# Mutating a nanobody against a cyanobacterial HPt domain-containing protein

The target is an HPt domain-containing protein from Cyanophyceae.

Target sequence: MLSEHDLQELESTLLPALERHHLRLLAHSLRCLQQAAQGDAAMPAQEGLMAWAHQQPNLAVDPSFIPVLVEQLAKAAVQLEAIGLELHKPPLALEISDLVLWGQQQADQRLGNTLKPPEH

Starting nanobody, numbered sequentially along the chain: EVQLVESGGGLVQAGGFLRLSCELRGSTFSPHYVAWFRQAPGKEREFVAGMTFGFTYTEFVKGRFTISRDNAKSTVYLQMSSLKPEDTAIYFCARESLFSPYNNEFFNIYWGRGTQVTVSS

Predicted starting complex, target first:
């Protein structure tokens, strides 16, 4: 899970608060996927994510969340694979600093590349 | 349709206590992530506390605020203690998916109307 150091790194970003919060959610997903992979370089498949989720004590109190969490983690895995390609790193070798850098690049690109008119 | 209804705000002296409630209406209590944000006048909305599948995260409050849930009442709570004037803000609850905001997932965020908290010195 996210450590205090991980949270400090995320909190020190210059991103708007909502983008920073969503980056935190992506970072949380990365930590879950890394744990589920148990040191393997390969992204865990859905069955591996299900097995991992059933072993988590905080999820055992309400196992009805497990299928929803696994679906969300699988979607986060797709995004992390895309980030890894962009940053030239294996997705499970990504660090919180890589996600921070990527998030800042995405915010800059949205401001420069958006089709929406500037807000008043 | 899901609606979020905040309550429990008000005027309180510094060092005081408040308990905010966020009721999810229109469906059974969702497994989606529920979080509290706040916004002071002229400032950006900031994350206060969140609950993701049994994990809790807080910012800027250093253990003064506690988030909890009651699934039977479809309600998430923010217990606020040791309140300071800088905690004065409108407090919003939000329900969101765990997706990144960078691929249109912003459209999955449901906001309440907010509840005012005012802390006098």
């Amino acid at each position: 899970m996210l450590s205090e150091h991980d949270l400090q790194e995320l909190e020190s970003t210059l991103l708007p608060a909502l983008e920073r919060h969503h980056l935190r959610l992506l970072a949380h997903s990365l930590r879950c996927l890394q744990q589920a992979a148990q040191g393997d370089a390969a992204m865990p498949a859905q069955e591996g994510l299900m097995a991992w989720a059933h072993q988590q004590p905080n999820l055992a109190v309400d196992p009805s969340f497990i299928p929803v969490l696994v679906e969300q983690l699988a979607k986060a895995a797709v995004q992390l694979e895309a980030i890894g390609l962009e940053l030239h790193k294996p997705p499970l070798a990504l660090e919180i600093s890589d996600l921070v850098l990527w998030g800042q690049q995405q915010a800059d690109q949205r401001l420069g590349n958006t089709l929406k008119p500037p807000e008043h | 349709e899901v609606q979020l209804v905040e309550s429990g705000g008000g005027l309180v002296q510094a060092g005081g206590f408040l308990r905010l409630s966020c009721e999810l209406r229109g469906s059974t209590f969702s497994p989606h992530y529920v979080a509290w944000f706040r916004q002071a006048p002229g400032k950006e909305r900031e994350f206060v506390a969140g609950m993701t599948f049994g994990f809790t995260y807080t910012e800027f409050v250093k253990g003064r605020f506690t988030i909890s849930r009651d699934n039977a009442k479809s309600t998430v709570y923010l217990q606020m203690s040791s309140l300071k004037p800088e905690d004065t803000a409108i407090y919003f609850c939000a329900r969101e998916s765990l997706f990144s905001p960078y691929n249109n997932e912003f459209f999955n965020i449901y906001w309440g109307r907010g509840t005012q908290v005012t802390v006098s010195s």

All structures and outcomes here are computed predictions, with no experimental measurement behind them.

## 1. Ser100→Lys

The Ser100→Lys variant, built from the starting design, is predicted to be neither a stronger nor a weaker binder. This CDR3 mutation replaces a small hydroxyl side chain with a long, positively charged one. Neither version can be placed reliably on the target, so there are no contacts to interpret. The starting design remains the baseline.

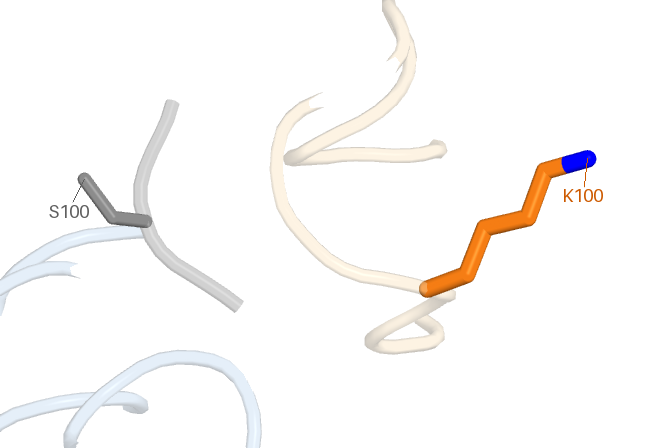
Ser100→Lys, with the old binder overlaid on the new pose and no target residue near enough to draw; close-ups show the old side chain in gray, the new one in orange and target residues in blue. Each close-up shows one of several predicted models, with close polar atoms joined by dashes; the discussion ignores those that don't recur across predictions.

## 2. Thr52→Phe and Ser97→Glu

With Thr52→Phe in CDR2 and Ser97→Glu in CDR3, the variant is predicted to come out ahead of the baseline. The binder now takes up a defined position: Phe52 rests against the target's helical Leu25 and His28, while Glu97 only grazes its Gln72. An aromatic ring suits leucine and histidine neighbours, but the mutations arrive together and neither can be given the credit. Both enter the baseline.

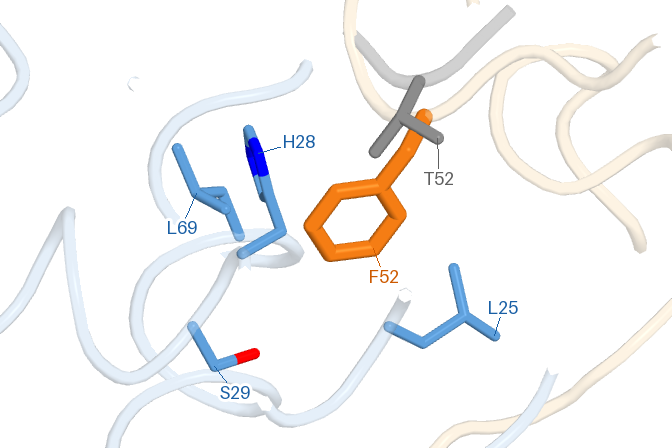
Thr52→Phe with target residues Leu25, His28, Ser29 and Leu69.

## 3. Glu96→Leu

Glu96→Leu leaves the binder's predicted hold on the target far looser. In the baseline, this CDR3 glutamate hydrogen-bonds to the target's His21 and lies against His21 and Leu25. Leucine offers nonpolar surface but cannot make that bond, and the variant has no dependable binding position. The polar link probably helps fix CDR3 against this helix. Glu96 stays.

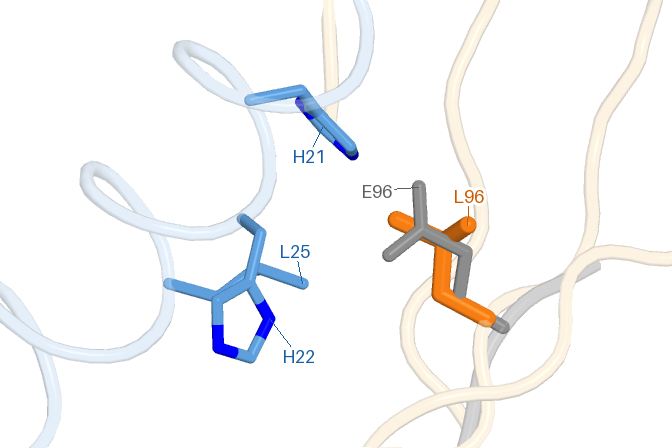
Glu96→Leu with target residues His21, His22 and Leu25.

## 4. Phe55→Tyr

With Phe55→Tyr in CDR2, the binder is expected to bind about as strongly as the baseline. Phenylalanine contacts the target's Met1, His28 and Asn58; tyrosine keeps Met1 and His28 but lets go of Asn58. The shared ring appears to do the useful work, with no evident benefit from the hydroxyl. The baseline is unchanged.

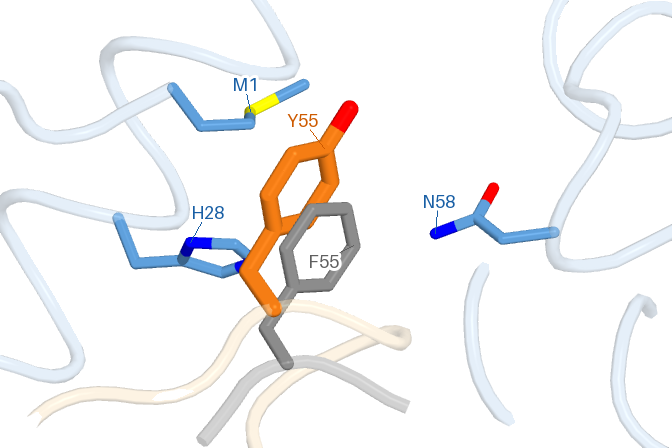
Phe55→Tyr with target residues Met1, His28 and Asn58.

## 5. Phe55→Arg

The predicted consequence of Phe55→Arg is weakened binding. The ring that lay against the target's Met1, His28 and Asn58 gives way to a flexible, charged side chain, and the placement of the binder becomes uncertain. Since tyrosine is tolerated, this CDR2 position seems to prefer an uncharged aromatic group. Phe55 is retained.

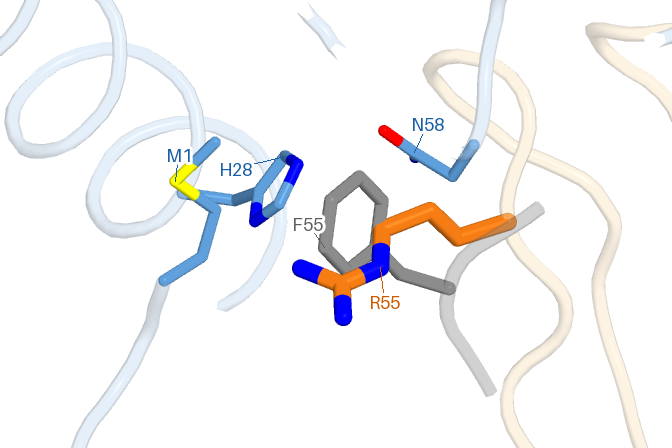
Phe55→Arg with target residues Met1, His28 and Asn58.

## 6. Phe53→Tyr

For Phe53→Tyr, predicted affinity shows no real departure from the baseline. This CDR2 phenylalanine covers a hydrophobic helical patch formed by the target's Phe65, Val68 and Leu69. Tyrosine loses Phe65 but still meets Val68 and Leu69, which is apparently enough nonpolar contact. The mutation is not carried forward.

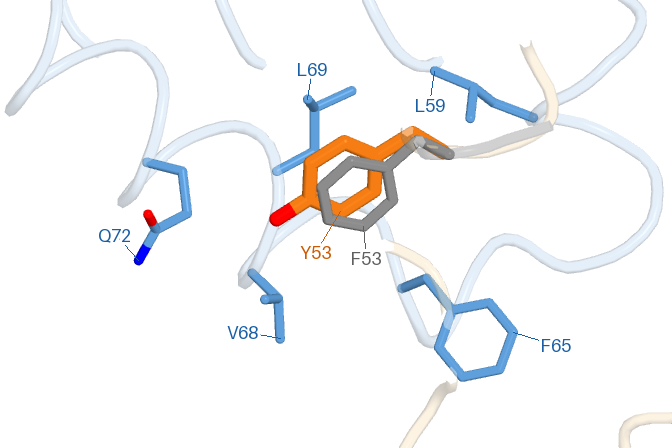
Phe53→Tyr with target residues Leu59, Phe65, Val68, Leu69 and Gln72.

## 7. Leu98→Arg

The Leu98→Arg variant is modelled as neither stronger nor weaker than the baseline. In CDR3, Leu98 sits against the target's Leu25 and Gln72, with a backbone hydrogen bond to Gln72. Arginine gives these up and brings its positive charge near the target's Lys75.

The rest of the interface shifts as well. The binder's Gly54 gains a backbone hydrogen bond to the target's Asn58, and Tyr57 bonds to the Leu2 backbone and meets His28. Meanwhile, the binder's Phe47, Glu59 and Phe106 part from the target's His21, Arg20 and Gln79, respectively. The gains may offset the losses. Leu98 stays.

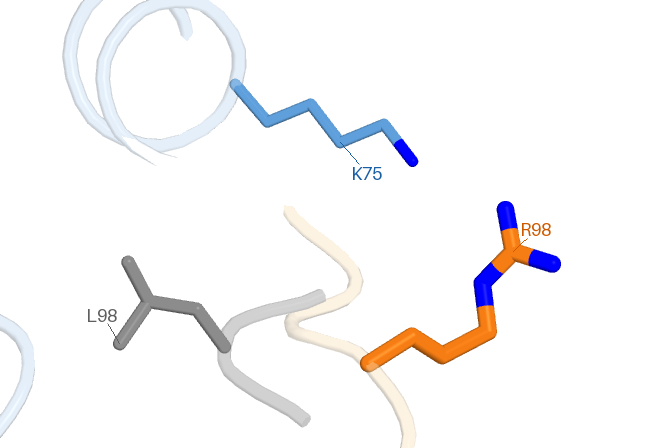
Leu98→Arg near target Lys75, with the old binder overlaid on the new pose.

## 8. Phe99→Met

The Phe99→Met variant should come out far ahead of the baseline in predicted binding. Phenylalanine at this CDR3 position leans on the target's Lys75. With methionine, that contact is replaced by a backbone hydrogen bond to the target's Gln79, and the binder's Pro101 reaches Val78 nearby. Because the new bond comes from the main chain, the slimmer, more flexible side chain probably helps by letting the loop settle against the helix. Met99 joins the baseline.

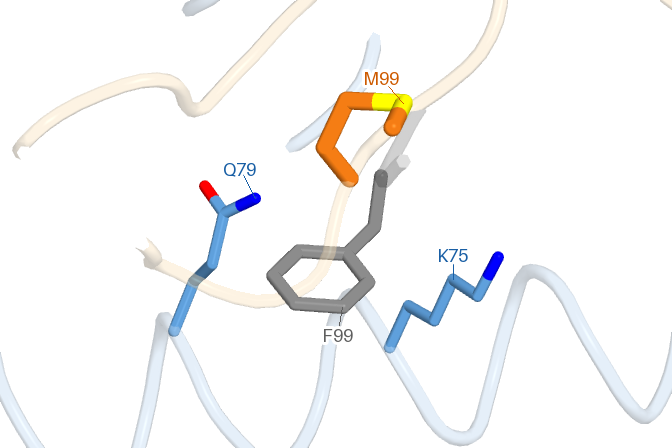
Phe99→Met with target residues Lys75 and Gln79.

## 9. Glu97→His

Glu97→His leaves the modelled grip on the target much looser. Both side chains only brush the target's Gln72, so direct contact does not explain the drop. Elsewhere, the binder's Met99 loses its bond to Gln79 and Phe52 leaves the target's Arg24. The binder's Tyr33 moves from Gln72 to Leu25, and Glu96 gains a hydrogen bond to the target's His22. Position 97 may therefore matter through the shape of CDR3. Glu97 is kept.

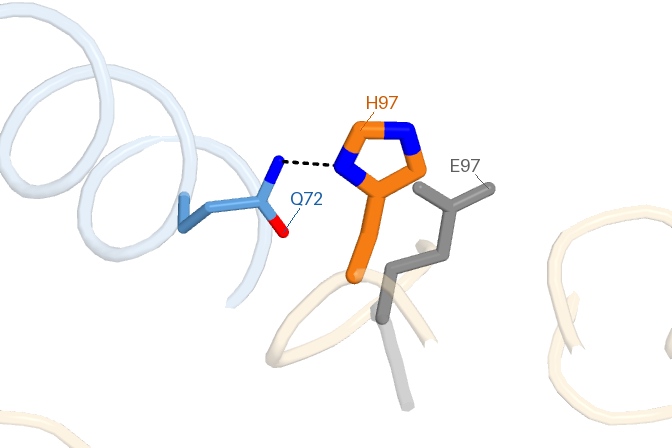
Glu97→His with target residue Gln72.

## 10. Phe107→Met

With Phe107→Met in CDR3, the binder is predicted to bind more strongly. Phenylalanine touches the target's His21, His22 and Leu25, whereas methionine keeps only His22 and Leu25. The contacts alone do not account for the gain, though a flexible nonpolar chain may fit this helical surface more comfortably than a rigid ring. Met107 becomes part of the baseline.

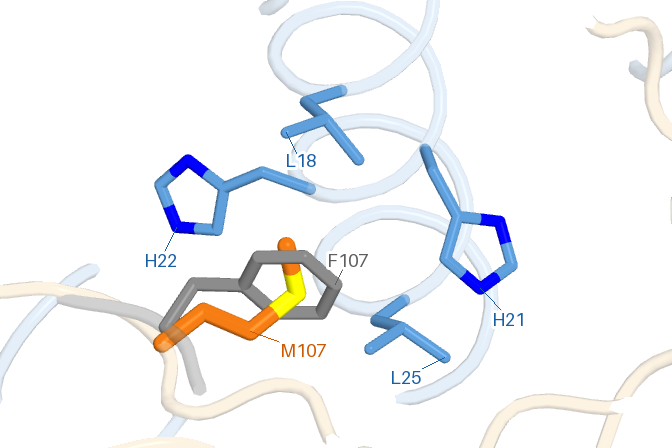
Phe107→Met with target residues Leu18, His21, His22 and Leu25.

## 11. Leu98→Met

The computed consequence of Leu98→Met is greatly weakened binding. In the current baseline, this CDR3 leucine contacts the target's Leu25 and Ala76 and bonds to Gln72 through its backbone. Methionine keeps the bond and Ala76, but trades Leu25 for Leu26, Gln72 and Lys75. In CDR2, Phe52 loses the target's Arg24 and Tyr57 loses its bond to the Leu2 backbone.

The wider local contact may come at the cost of CDR2's seating. Losing Leu25 is unlikely to be the whole reason, since arginine also loses it, without penalty, on an earlier baseline. Leu98 is retained.

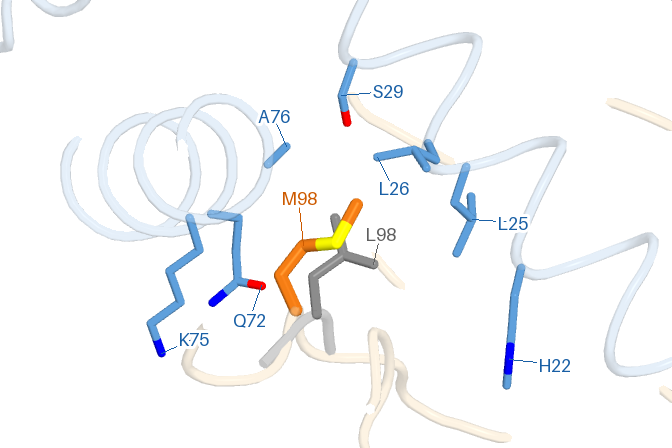
Leu98→Met with target residues Leu25, Leu26, Gln72, Lys75 and Ala76.

## 12. Tyr57→Phe and Leu98→Ile

For Tyr57→Phe in CDR2 together with Leu98→Ile in CDR3, predicted affinity declines steeply. Tyr57 hydrogen-bonds to the target's His28 and Leu2 backbone. Lacking the hydroxyl, phenylalanine makes neither bond; it stays on Leu2 and Leu7 and exchanges His28 for Arg24. Ile98 keeps Ala76 and the backbone bond to Gln72 but swaps Leu25 for Lys75.

The binder's Phe52 also loses Arg24, and Gly54 its bond to Asn58. A new Phe37 contact with the target's Leu18 and a Glu59 salt bridge to Arg20 evidently do not compensate. Either mutation could be responsible, and neither is kept.

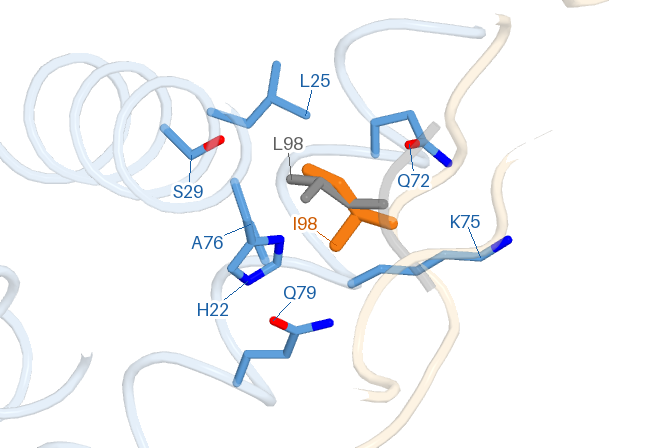
Leu98→Ile with target residues including Leu25, Gln72, Lys75 and Ala76.

## 13. Phe53→Leu

The Phe53→Leu variant is expected to be about as strong a binder as the baseline. Phe53 now lies on the target's Val68, Leu69 and Gln72. Leucine keeps Leu69, turns toward His28, Cys32 and Leu73, and bonds to Asn58 through its backbone. The binder's Phe52 gains a backbone bond to His28, while its framework Arg69 leaves the target's Phe65. This CDR2 site seems to accept hydrophobic side chains of different shapes. The baseline keeps Phe53.

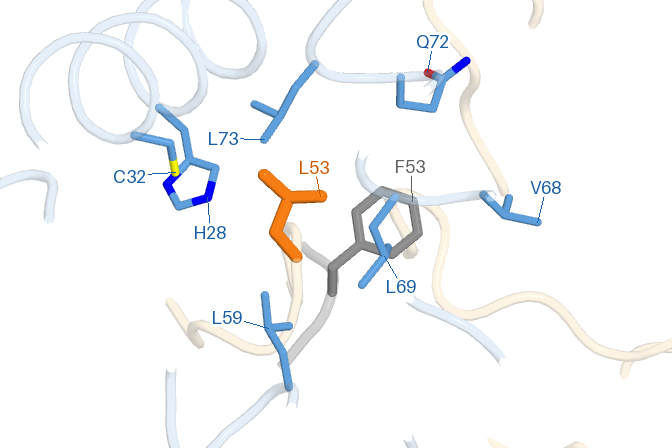
Phe53→Leu with target residues including His28, Cys32, Val68, Leu69 and Leu73.

## 14. Ser100→His

The Ser100→His variant should fall behind the baseline in predicted binding. Serine at this CDR3 position hardly reaches the target's Lys75. Histidine makes contact with the target's Val78, but the binder's Met107 comes away from Leu25, suggesting that the ring displaces another part of the loop. The earlier lysine variant, lacking a reliable position on the target, cannot show whether bulk in general is a problem. Ser100 stays.

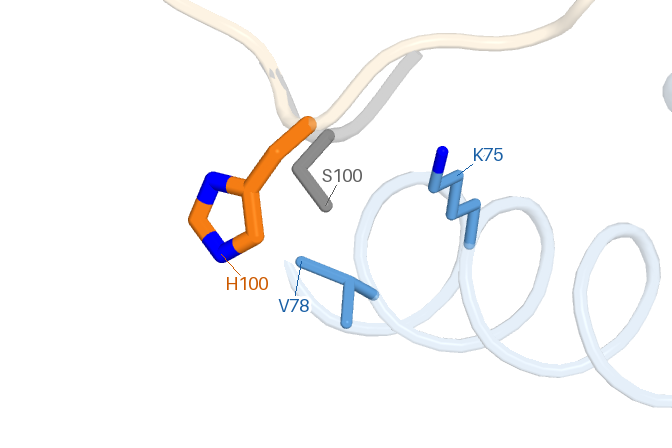
Ser100→His with target residues Lys75 and Val78.

## 15. Phe52→Gly and Phe53→Leu

Phe52→Gly with Phe53→Leu leaves the computed hold on the target far looser. In CDR2, Phe52 spans the target's His21, Arg24, Leu25 and His28, whereas glycine makes no lasting contact. Leu53 keeps Leu69, exchanges Val68 and Gln72 for Leu59, and bonds to His28 through its backbone. The binder's Tyr57 loses its hydrogen bonds and Met107 loses Leu25, although Phe37 gains the target's Leu18.

Since Phe53→Leu alone is neutral on this baseline, removing the Phe52 ring is the likely cause. Neither mutation is carried forward.

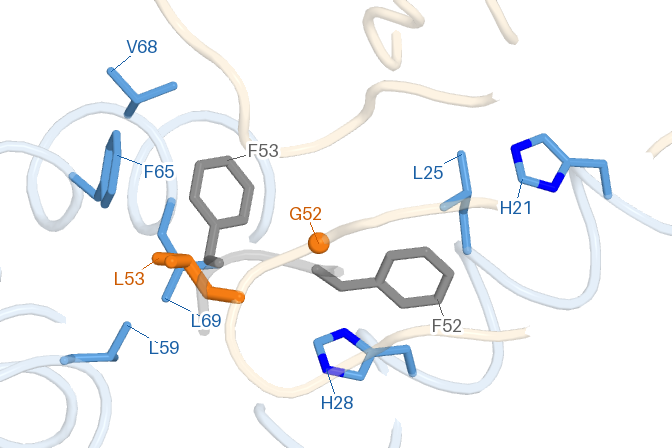
Phe52→Gly and Phe53→Leu with target residues including His21, Leu25, His28, Leu59 and Leu69.

## 16. Tyr33→His

With Tyr33→His in CDR1, the binder is modelled to bind about as strongly as before. Tyrosine contacts the target's Leu25 and Gln72; the smaller histidine ring contacts Leu69 and Gln72. The binder's framework Asn71 gains the target's Asp62, while Phe53 loses Val68 and Tyr57 loses its bond to the Leu2 backbone. Either ring appears adequate here, and that Tyr57 bond seems dispensable in this setting. The baseline is unchanged.

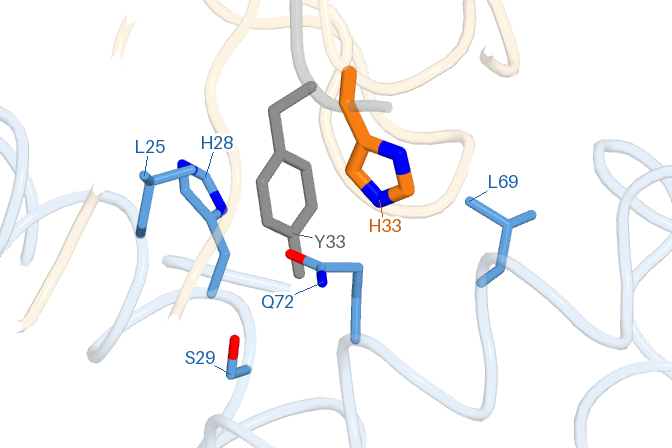
Tyr33→His with target residues Leu25, His28, Ser29, Leu69 and Gln72.

## 17. Leu98→Glu

The expected consequence of Leu98→Glu is much weaker binding. Glutamate at this CDR3 position touches the target's Gln72 and forms a salt bridge with Lys75, but also approaches the like-charged Glu71. Leucine's contacts with Leu25 and Ala76 disappear, as does its backbone bond to Gln72.

The binder's Met99 shifts to Gln72 and Ala76, both Met99 and Phe106 lose their backbone bonds to Gln79, and Glu59 loses its salt bridge to the target's Arg24. The new ion pair probably cannot repay this rearrangement. Leu98 stays.

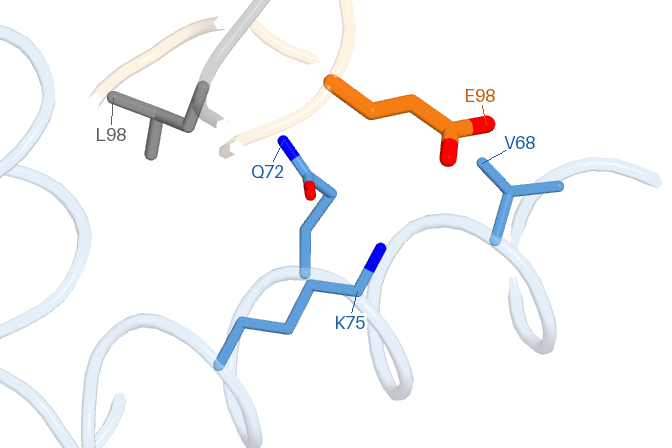
Leu98→Glu with target residues Val68, Gln72 and Lys75, with the old binder overlaid on the new pose.

## The best design and what this target wants

The best design carries Thr52→Phe, Ser97→Glu, Phe99→Met and Phe107→Met. It has a confidently modelled interface and is predicted to bind far better than the starting nanobody.

Final sequence: EVQLVESGGGLVQAGGFLRLSCELRGSTFSPHYVAWFRQAPGKEREFVAGMFFGFTYTEFVKGRFTISRDNAKSTVYLQMSSLKPEDTAIYFCAREELMSPYNNEFMNIYWGRGTQVTVSS

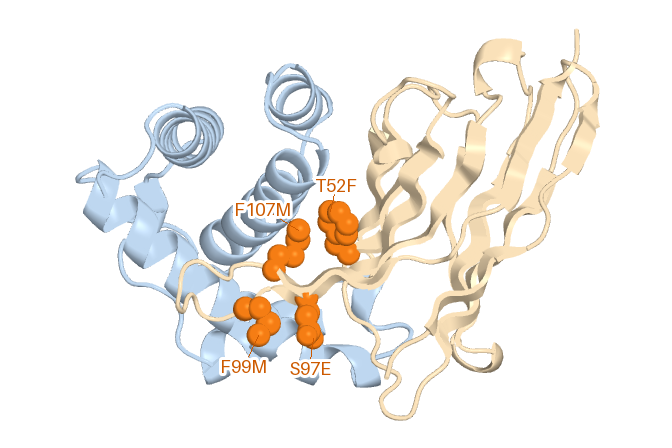
The whole final complex, with the target in pale blue, the binder in pale orange and side chains that differ from the start as orange spheres.

The predictions favor a binder that covers the target's helical face from His21 to His28. An aromatic ring at binder position 52 spans this face, Glu96 supplies a hydrogen bond to His21, and a flexible methionine at 107 meets His22 and Leu25. The framework contributes in the model too, although it is never mutated: Phe37 and Phe47 lie against the target's His21, and Glu44 pairs with its Arg20.

In CDR2, the predictions favor an aromatic residue at 55 and a largely hydrophobic one at 53, beside the target's Leu69. Tyr57 is best retained, though it is never changed alone. In CDR1, tyrosine or histidine serves at 33.

Along the target's Gln72 to Gln79 stretch, the preferred CDR3 has Glu97, Leu98, Met99 and Ser100, with backbone hydrogen bonds from Leu98 to Gln72 and from Met99 and Phe106 to Gln79. The predictions argue against glycine at 52, arginine at 55, leucine at 96, histidine at 97 or 100, and methionine or glutamate at 98. Above all, they disfavor a new local contact or salt bridge that comes at the expense of how CDR2 and CDR3 sit on the target.